# Nanobody variants against the cysteine protease Prp

The target is the ribosomal processing cysteine protease Prp, from Bacillota.

Target sequence: MVKVKVERSHKEIVTIKIFDHAGYADAGQDLVCAGVSSISVGMMNALDLLVPETCIFQLKEAYVEIKTKQSNEKTLLLLEGMLVQLKTLQESYSSYITINDQEV

Starting nanobody, numbered sequentially along the chain: QVQLVESGGGVVQPGRSLRLSCAASGFNSDIRWIGWYRQAPGKQRELVARISLLLDTINYADSVKGRFTISRDNSKNTMYLQMNSLKPEDTAVYYCAARNLIFLRGIYTYWGQGTQVTVSS

Structure prediction before any mutation:
């Protein structure tokens, strides 16, 4: 099961973490992992190109982290868009992806 | 393997100009931006100017807007930084940099060796 953790401060996204997406034999899990990877890679590149120097990225095996360094309106809009894409995927594959979105 | 070699640094008086060059080799299709960073003594490395190869856009740090111009040769082998109206606060080591498209397998920023720019009377 892919796990997404969203952390907010004063309702603004400050961190998106995606983890526990190691390879599985189930075709549904493989589809969700591919979808999440496409969203994650695409959004990290969008952030780096459109709003440079506003986020910090950490990538390692079965783990992606996006953390705000300097927040602005455009950066926050892109991060909300990323969350919408993940929730859209979750709607079709609710047993394969969980999203926890909390104020910290 | 991406290699970046800077040239054109030196010592100049305030108000004068310098042009930095960055000779690049070993680029592949996944390089998505190229640019200039600088690091003054005791400070963190900061972005000066960059060209997004994917979006065909240019970004400048606020401190250099209107004074510095980044450009690229049509052959895409050499990048330049024209530095006009130089100030003592522009004194730093200037680095050419390039960055690949981010993939789950890695984030790579390639750096040149740096060229010193000193603005003093």

Nothing here is measured experimentally: all structures and binding effects are computational predictions.

## Step 1

With the starting nanobody as the template, what do R99Y and I102F in CDR3 do?

Result: Predicted affinity decreases. In the template, R99 forms a salt bridge with target D48, while I102 nestles among target M44, N45, D48 and F57. The variant cannot be placed reliably on Prp. Losing the charge or crowding that site with a ring could each be responsible.

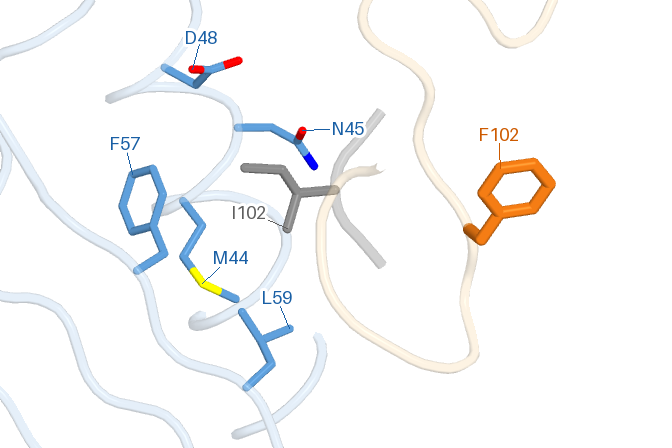
I102F is laid onto the template's pose near target M44, N45, D48 and F57, with the old side chain gray, the new one orange and target residues blue. Here and below, any dashes link polar atoms that lie close in one sampled model; a bond that most other predictions lack is treated as absent in the text.

## Step 2

How does the template respond to R50Y in CDR2, together with I102L?

Result: The pair is predicted to impair binding. The binder's R50 donates a hydrogen bond to the backbone of target D48 and rests against target P52. Tyrosine may lack arginine's flexible reach, and leucine branches differently from isoleucine, but the variant's position is too uncertain to reveal new contacts.

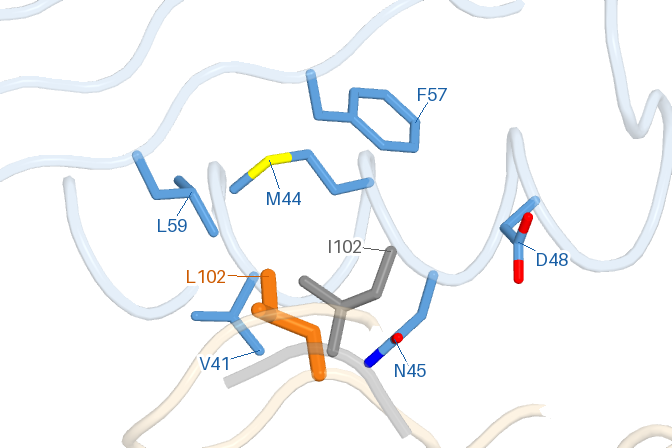
I102L is shown with target V41, M44, N45, D48, F57 and L59.

## Step 3

What happens with the single CDR3 edit I107P?

Result: Predicted affinity falls. The template's I107 lies against F57 and L59, a hydrophobic patch on a target strand. No dependable binding arrangement emerges with proline, whose short ring may cover the patch poorly or bend the loop.

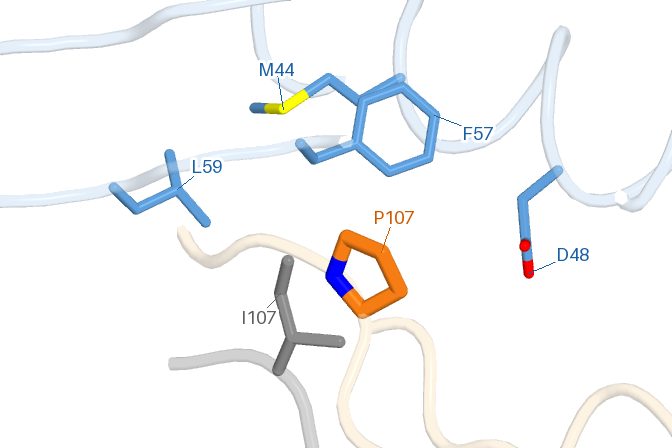
I107P appears beside target M44, D48, F57 and L59.

## Step 4

What about R50E, combined with L101V in CDR3?

Result: The predicted effect is negative. The template's L101 touches target N45, and its R50 bonds to the backbone of target D48. The new contacts are unresolved, but glutamate would bring a negative charge close to that aspartate, a plausible source of repulsion.

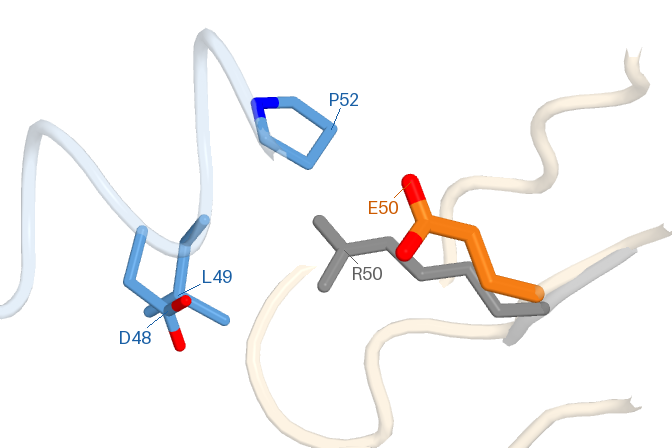
R50E is overlaid on the template's pose, near target D48, L49 and P52.

## Step 5

Which way do R99W and I107L move the prediction?

Result: They are expected to reduce affinity, and the modelled complex is unreliable. Tryptophan cannot reproduce arginine's salt bridge to target D48, and leucine may fit target F57 and L59 differently. Either edit could contribute.

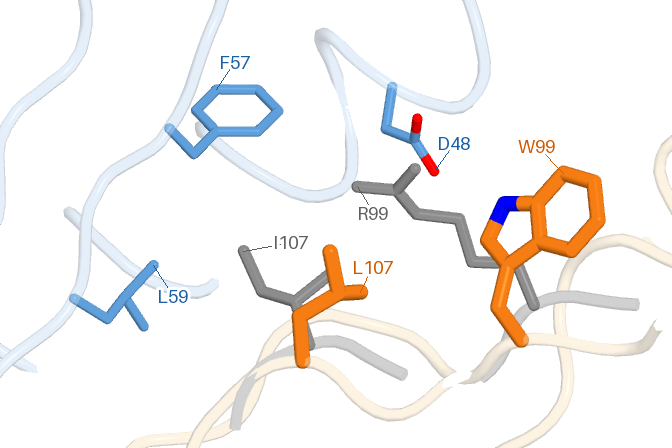
R99W and I107L are drawn with target D48, F57 and L59.

## Step 6

Suppose both positions become tyrosine, as R99Y and I107Y: what follows?

Result: Predicted affinity decreases, and the binder finds no well-defined placement. Its charge pairing with target D48 is again impossible at position 99, while a larger side chain would have to fit against target F57 and L59.

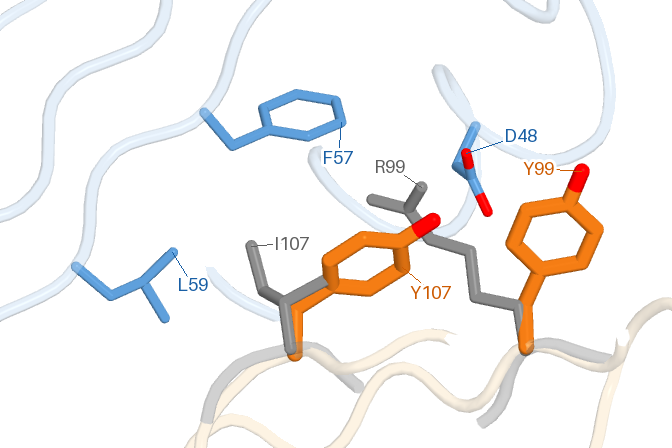
R99Y and I107Y are superimposed on the template's pose beside target D48, F57 and L59.

## Step 7

How do the polar replacements R99H and I102N fare?

Result: They are predicted to impair binding. With no trustworthy structure, the explanation rests on chemistry. Histidine is shorter than arginine and mostly neutral, so it is probably a poorer partner for target D48, and asparagine offers little hydrophobic surface to target M44 and F57.

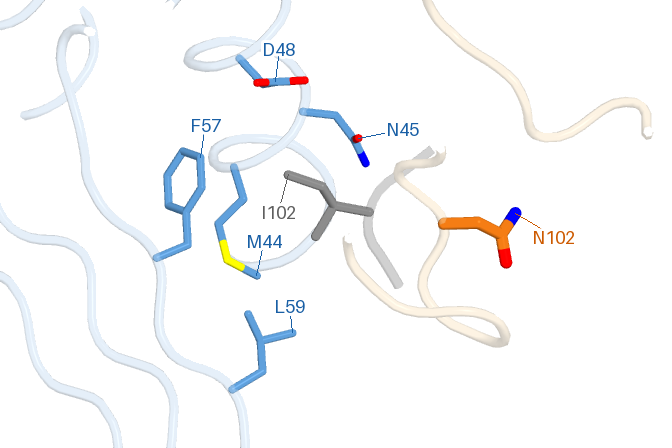
I102N is set onto the template's pose among target M44, N45, D48 and F57.

## Step 8

What comes of pairing L54M in CDR2 with L101V?

Result: Predicted affinity is essentially unchanged, so the starting design remains the template. Like the leucines they replace, M54 contacts target L49 and V101 contacts target N45. Elsewhere, binder R32 gains target N45, binder I107 trades target L59 for M44, and binder L104 leaves target V41. Since L101V is tolerated here, R50E looks the likelier cause in step 4.

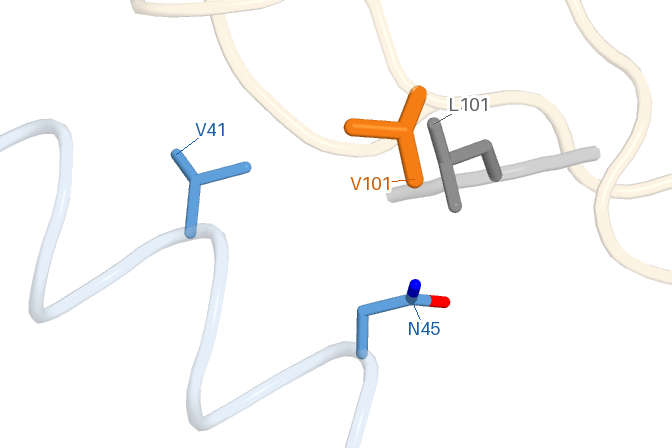
L101V is shown next to target V41 and N45.

## Step 9

What is the effect of the neighbouring edits L101R and I102G?

Result: Predicted affinity falls, and the variant's contacts cannot be assigned with confidence. Both original residues touch target N45. Glycine removes the whole side chain that also meets target M44, D48 and F57, which could leave a gap and loosen CDR3.

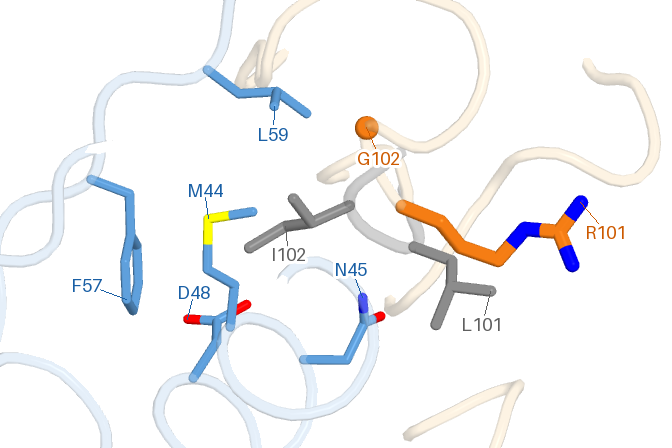
L101R and I102G appear with target M44, N45, D48, F57 and L59.

## Step 10

And if L101R comes with S52N in CDR2?

Result: Predicted affinity rises sharply, and this variant becomes the template. Binder S52 only grazes target L49, whereas the larger N52 sits against it. R101 makes less contact with target N45 than leucine does, and binder L55 loses its packing with target L49 and L50. A closer fit at N52 may help, but the contacts neither explain so large a gain nor separate the edits. In hindsight, I102G is the likelier problem in step 9.

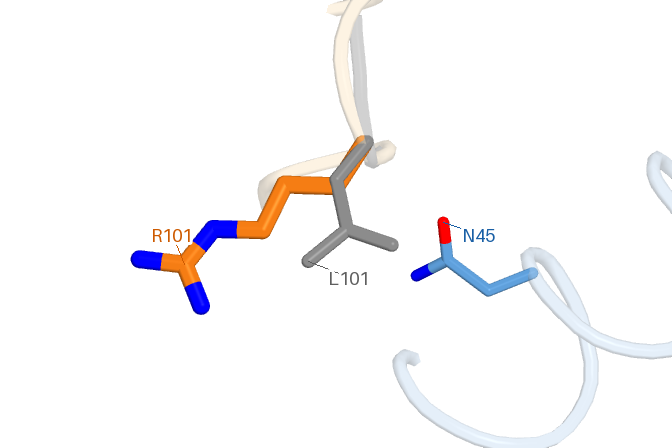
L101R is drawn beside target N45.

## Step 11

What do W33Y in CDR1 and I107Y do to this template?

Result: The predicted effect is strongly negative. Binder W33 hydrogen-bonds to target D48 and leans on target L49, while Y33 simply lies against D48. Y107 keeps isoleucine's partners, target F57 and L59. Binder L55 replaces L54 against target L49, and binder Y37 loses its packing with target E53. The missing hydrogen bond is a plausible cause, though the bulk of Y107 may also matter.

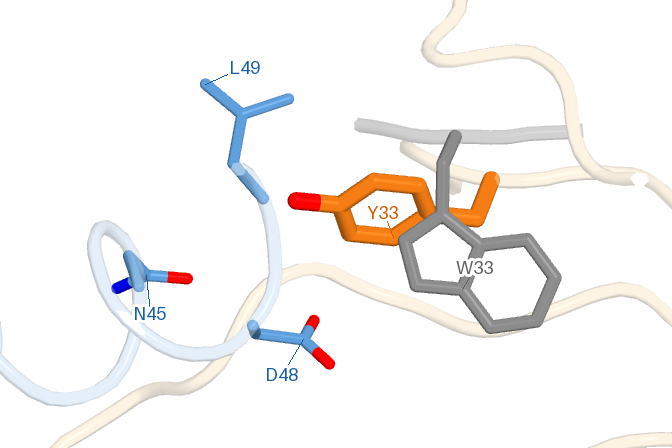
W33Y is shown with target N45, D48 and L49.

## Step 12

How does the prediction respond to R32H in CDR1 and N59F in CDR2?

Result: The pair is expected to enhance affinity, and both edits enter the template. H32 retains arginine's contact with target L49 and adds packing and a hydrogen bond to target N45, which binder I102 now also presses against. F59, like the asparagine before it, meets target P52. Aromatic rings often stack well on proline, so either edit could supply the gain.

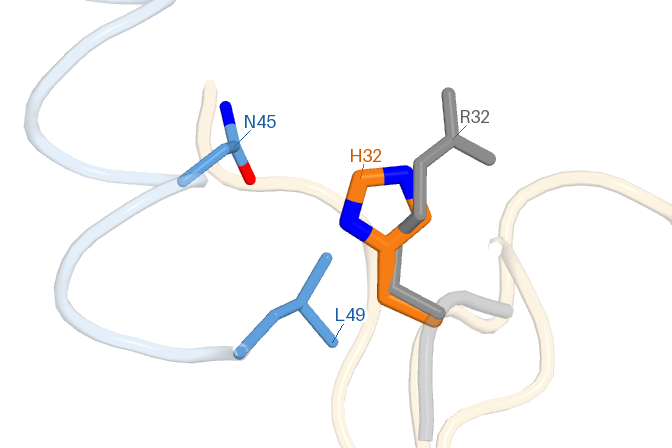
R32H appears alongside target N45 and L49.

## Step 13

What does F103T in CDR3 do on its own?

Result: Predicted affinity increases, and the edit is carried forward. Binder F103 only brushes target L59, and T103 is similarly marginal at target V41 and L59, while binder L104 loses target S37. These contacts do not explain the gain. A small polar residue may suit this edge of the interface better than a large hydrophobic one.

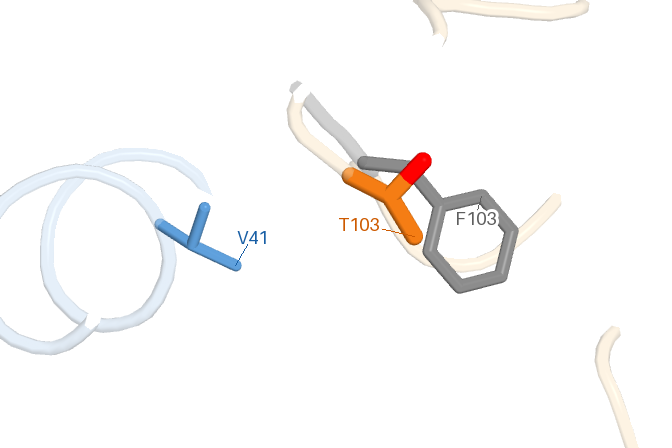
F103T is shown near target V41.

## Step 14

What follows from L55H in CDR2, together with T103I?

Result: They are expected to reduce affinity, so the template stands. Before and after, binder position 55 skims target L50 and position 103 skims target V41 and L59. Binder L104 regains target S37, but binder L47 and I107 lose target P52 and L59, respectively. The outcome fits a preference for polarity at 103, although L55H could equally be responsible.

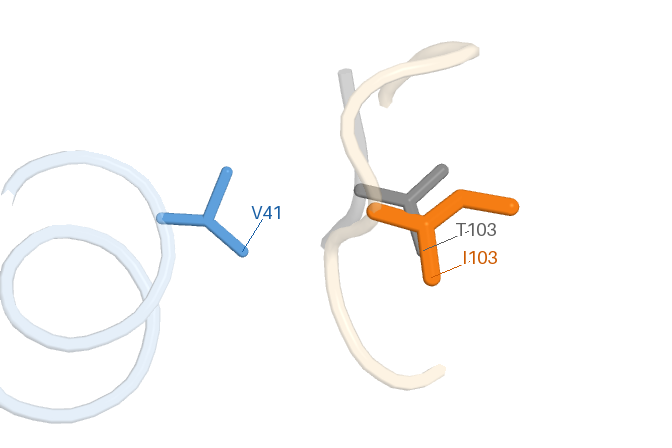
T103I is drawn next to target V41.

## Step 15

What happens when H32L and I107L introduce two leucines?

Result: Predicted affinity falls steeply. L32 keeps histidine's contact with target L49 but gives up both the packing and the hydrogen bond at target N45. L107 holds target F57 but no longer reaches L59. Binder I102 also loses target D48, while binder L104 regains target S37. Both edited sites shed a partner, so they may share the cost.

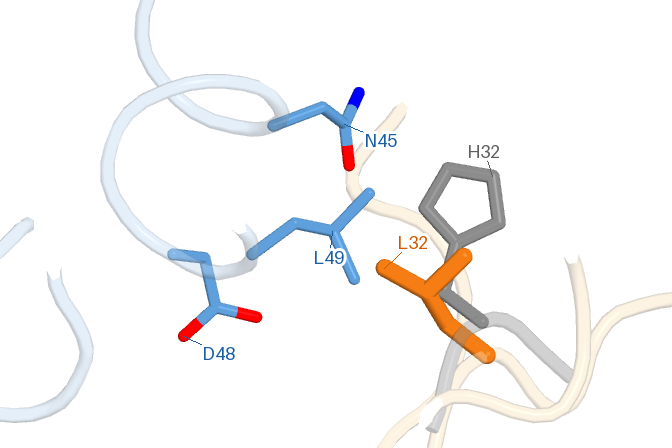
H32L is shown with target N45, D48 and L49.

## Step 16

How do the smaller side chains of T103G and I107S fare?

Result: The predicted effect is negative. G103, like threonine, stays at the fringe of target V41 and L59. S107 has no lasting contact with Prp, whereas isoleucine covers target F57 and L59. Uncovering that patch is a likely cost, and glycine's flexibility may add to it.

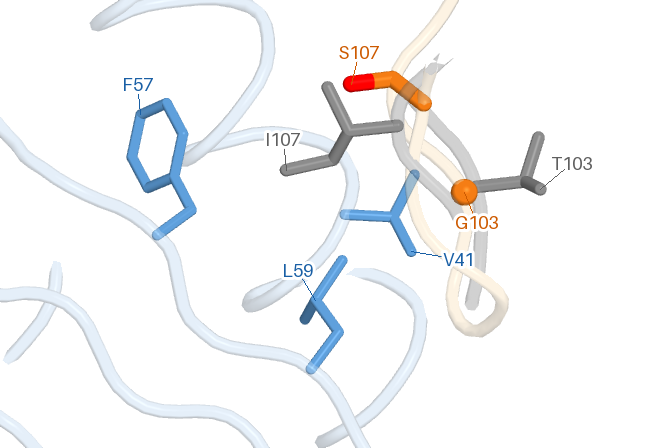
T103G and I107S appear beside target V41, F57 and L59.

## Step 17

What is the outcome of L54N with I102L?

Result: The pair is predicted to impair binding severely. N54 hardly reaches target L49, against which leucine sits. L102 keeps the backbone hydrogen bond to target N45 and the contact with M44, but loses isoleucine's packing against target N45, D48 and F57. Binder H32 also loses its hydrogen bond to target N45, and binder W33 and L47 come away from target L49 and P52. Branching at 102 and hydrophobicity at 54 may both matter.

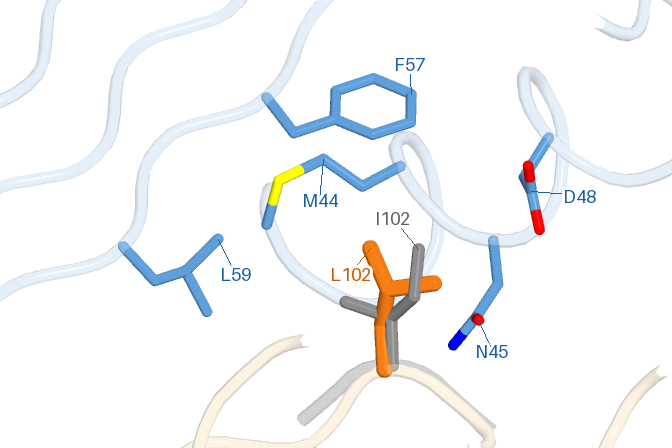
I102L is drawn among target M44, N45, D48, F57 and L59.

## What this target wants from a binder

The best design is the template from step 13. It carries R32H, S52N, N59F, L101R and F103T, with a confidently modelled interface and a predicted affinity far above that of the start.

Final sequence: QVQLVESGGGVVQPGRSLRLSCAASGFNSDIHWIGWYRQAPGKQRELVARINLLLDTIFYADSVKGRFTISRDNSKNTMYLQMNSLKPEDTAVYYCAARNRITLRGIYTYWGQGTQVTVSS

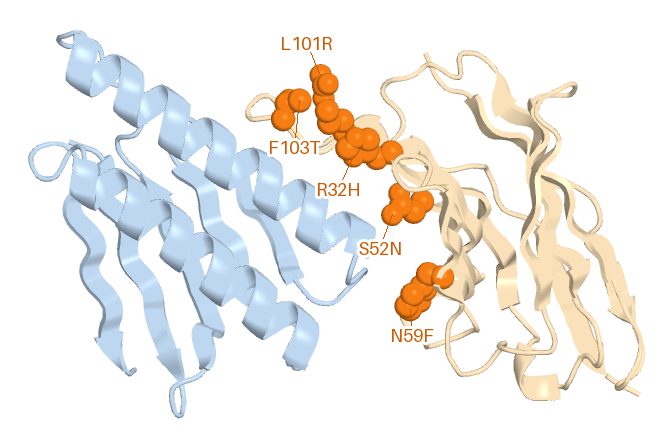
The final complex shows the target in pale blue and the binder in pale orange, with side chains that differ from the start as orange spheres.

The predictions favor polar partners for the target's helical D48 and N45. Binder R50 and R99 form salt bridges with D48 and binder W33 adds a hydrogen bond, while binder H32 and the backbone of I102 hydrogen-bond to N45.

Around these, they favor closely fitted hydrophobic side chains: binder I102 on target M44 and F57, I107 on target F57 and L59, L104 on target V41, and L54, alongside the polar N52, on target L49. The target's P52–E53 loop is met by binder F59 and the framework residues Y37 and L47. At the margin, binder position 101 accepts varied side chains, and 103 does better with threonine than phenylalanine.

The predictions argue against replacing binder R50 or R99 with neutral or acidic residues, giving up the hydrogen bonds at 32 and 33, or reshaping I102 and I107, even to leucine. Apart from I107P, these warnings come from paired edits, so each position's share remains an inference.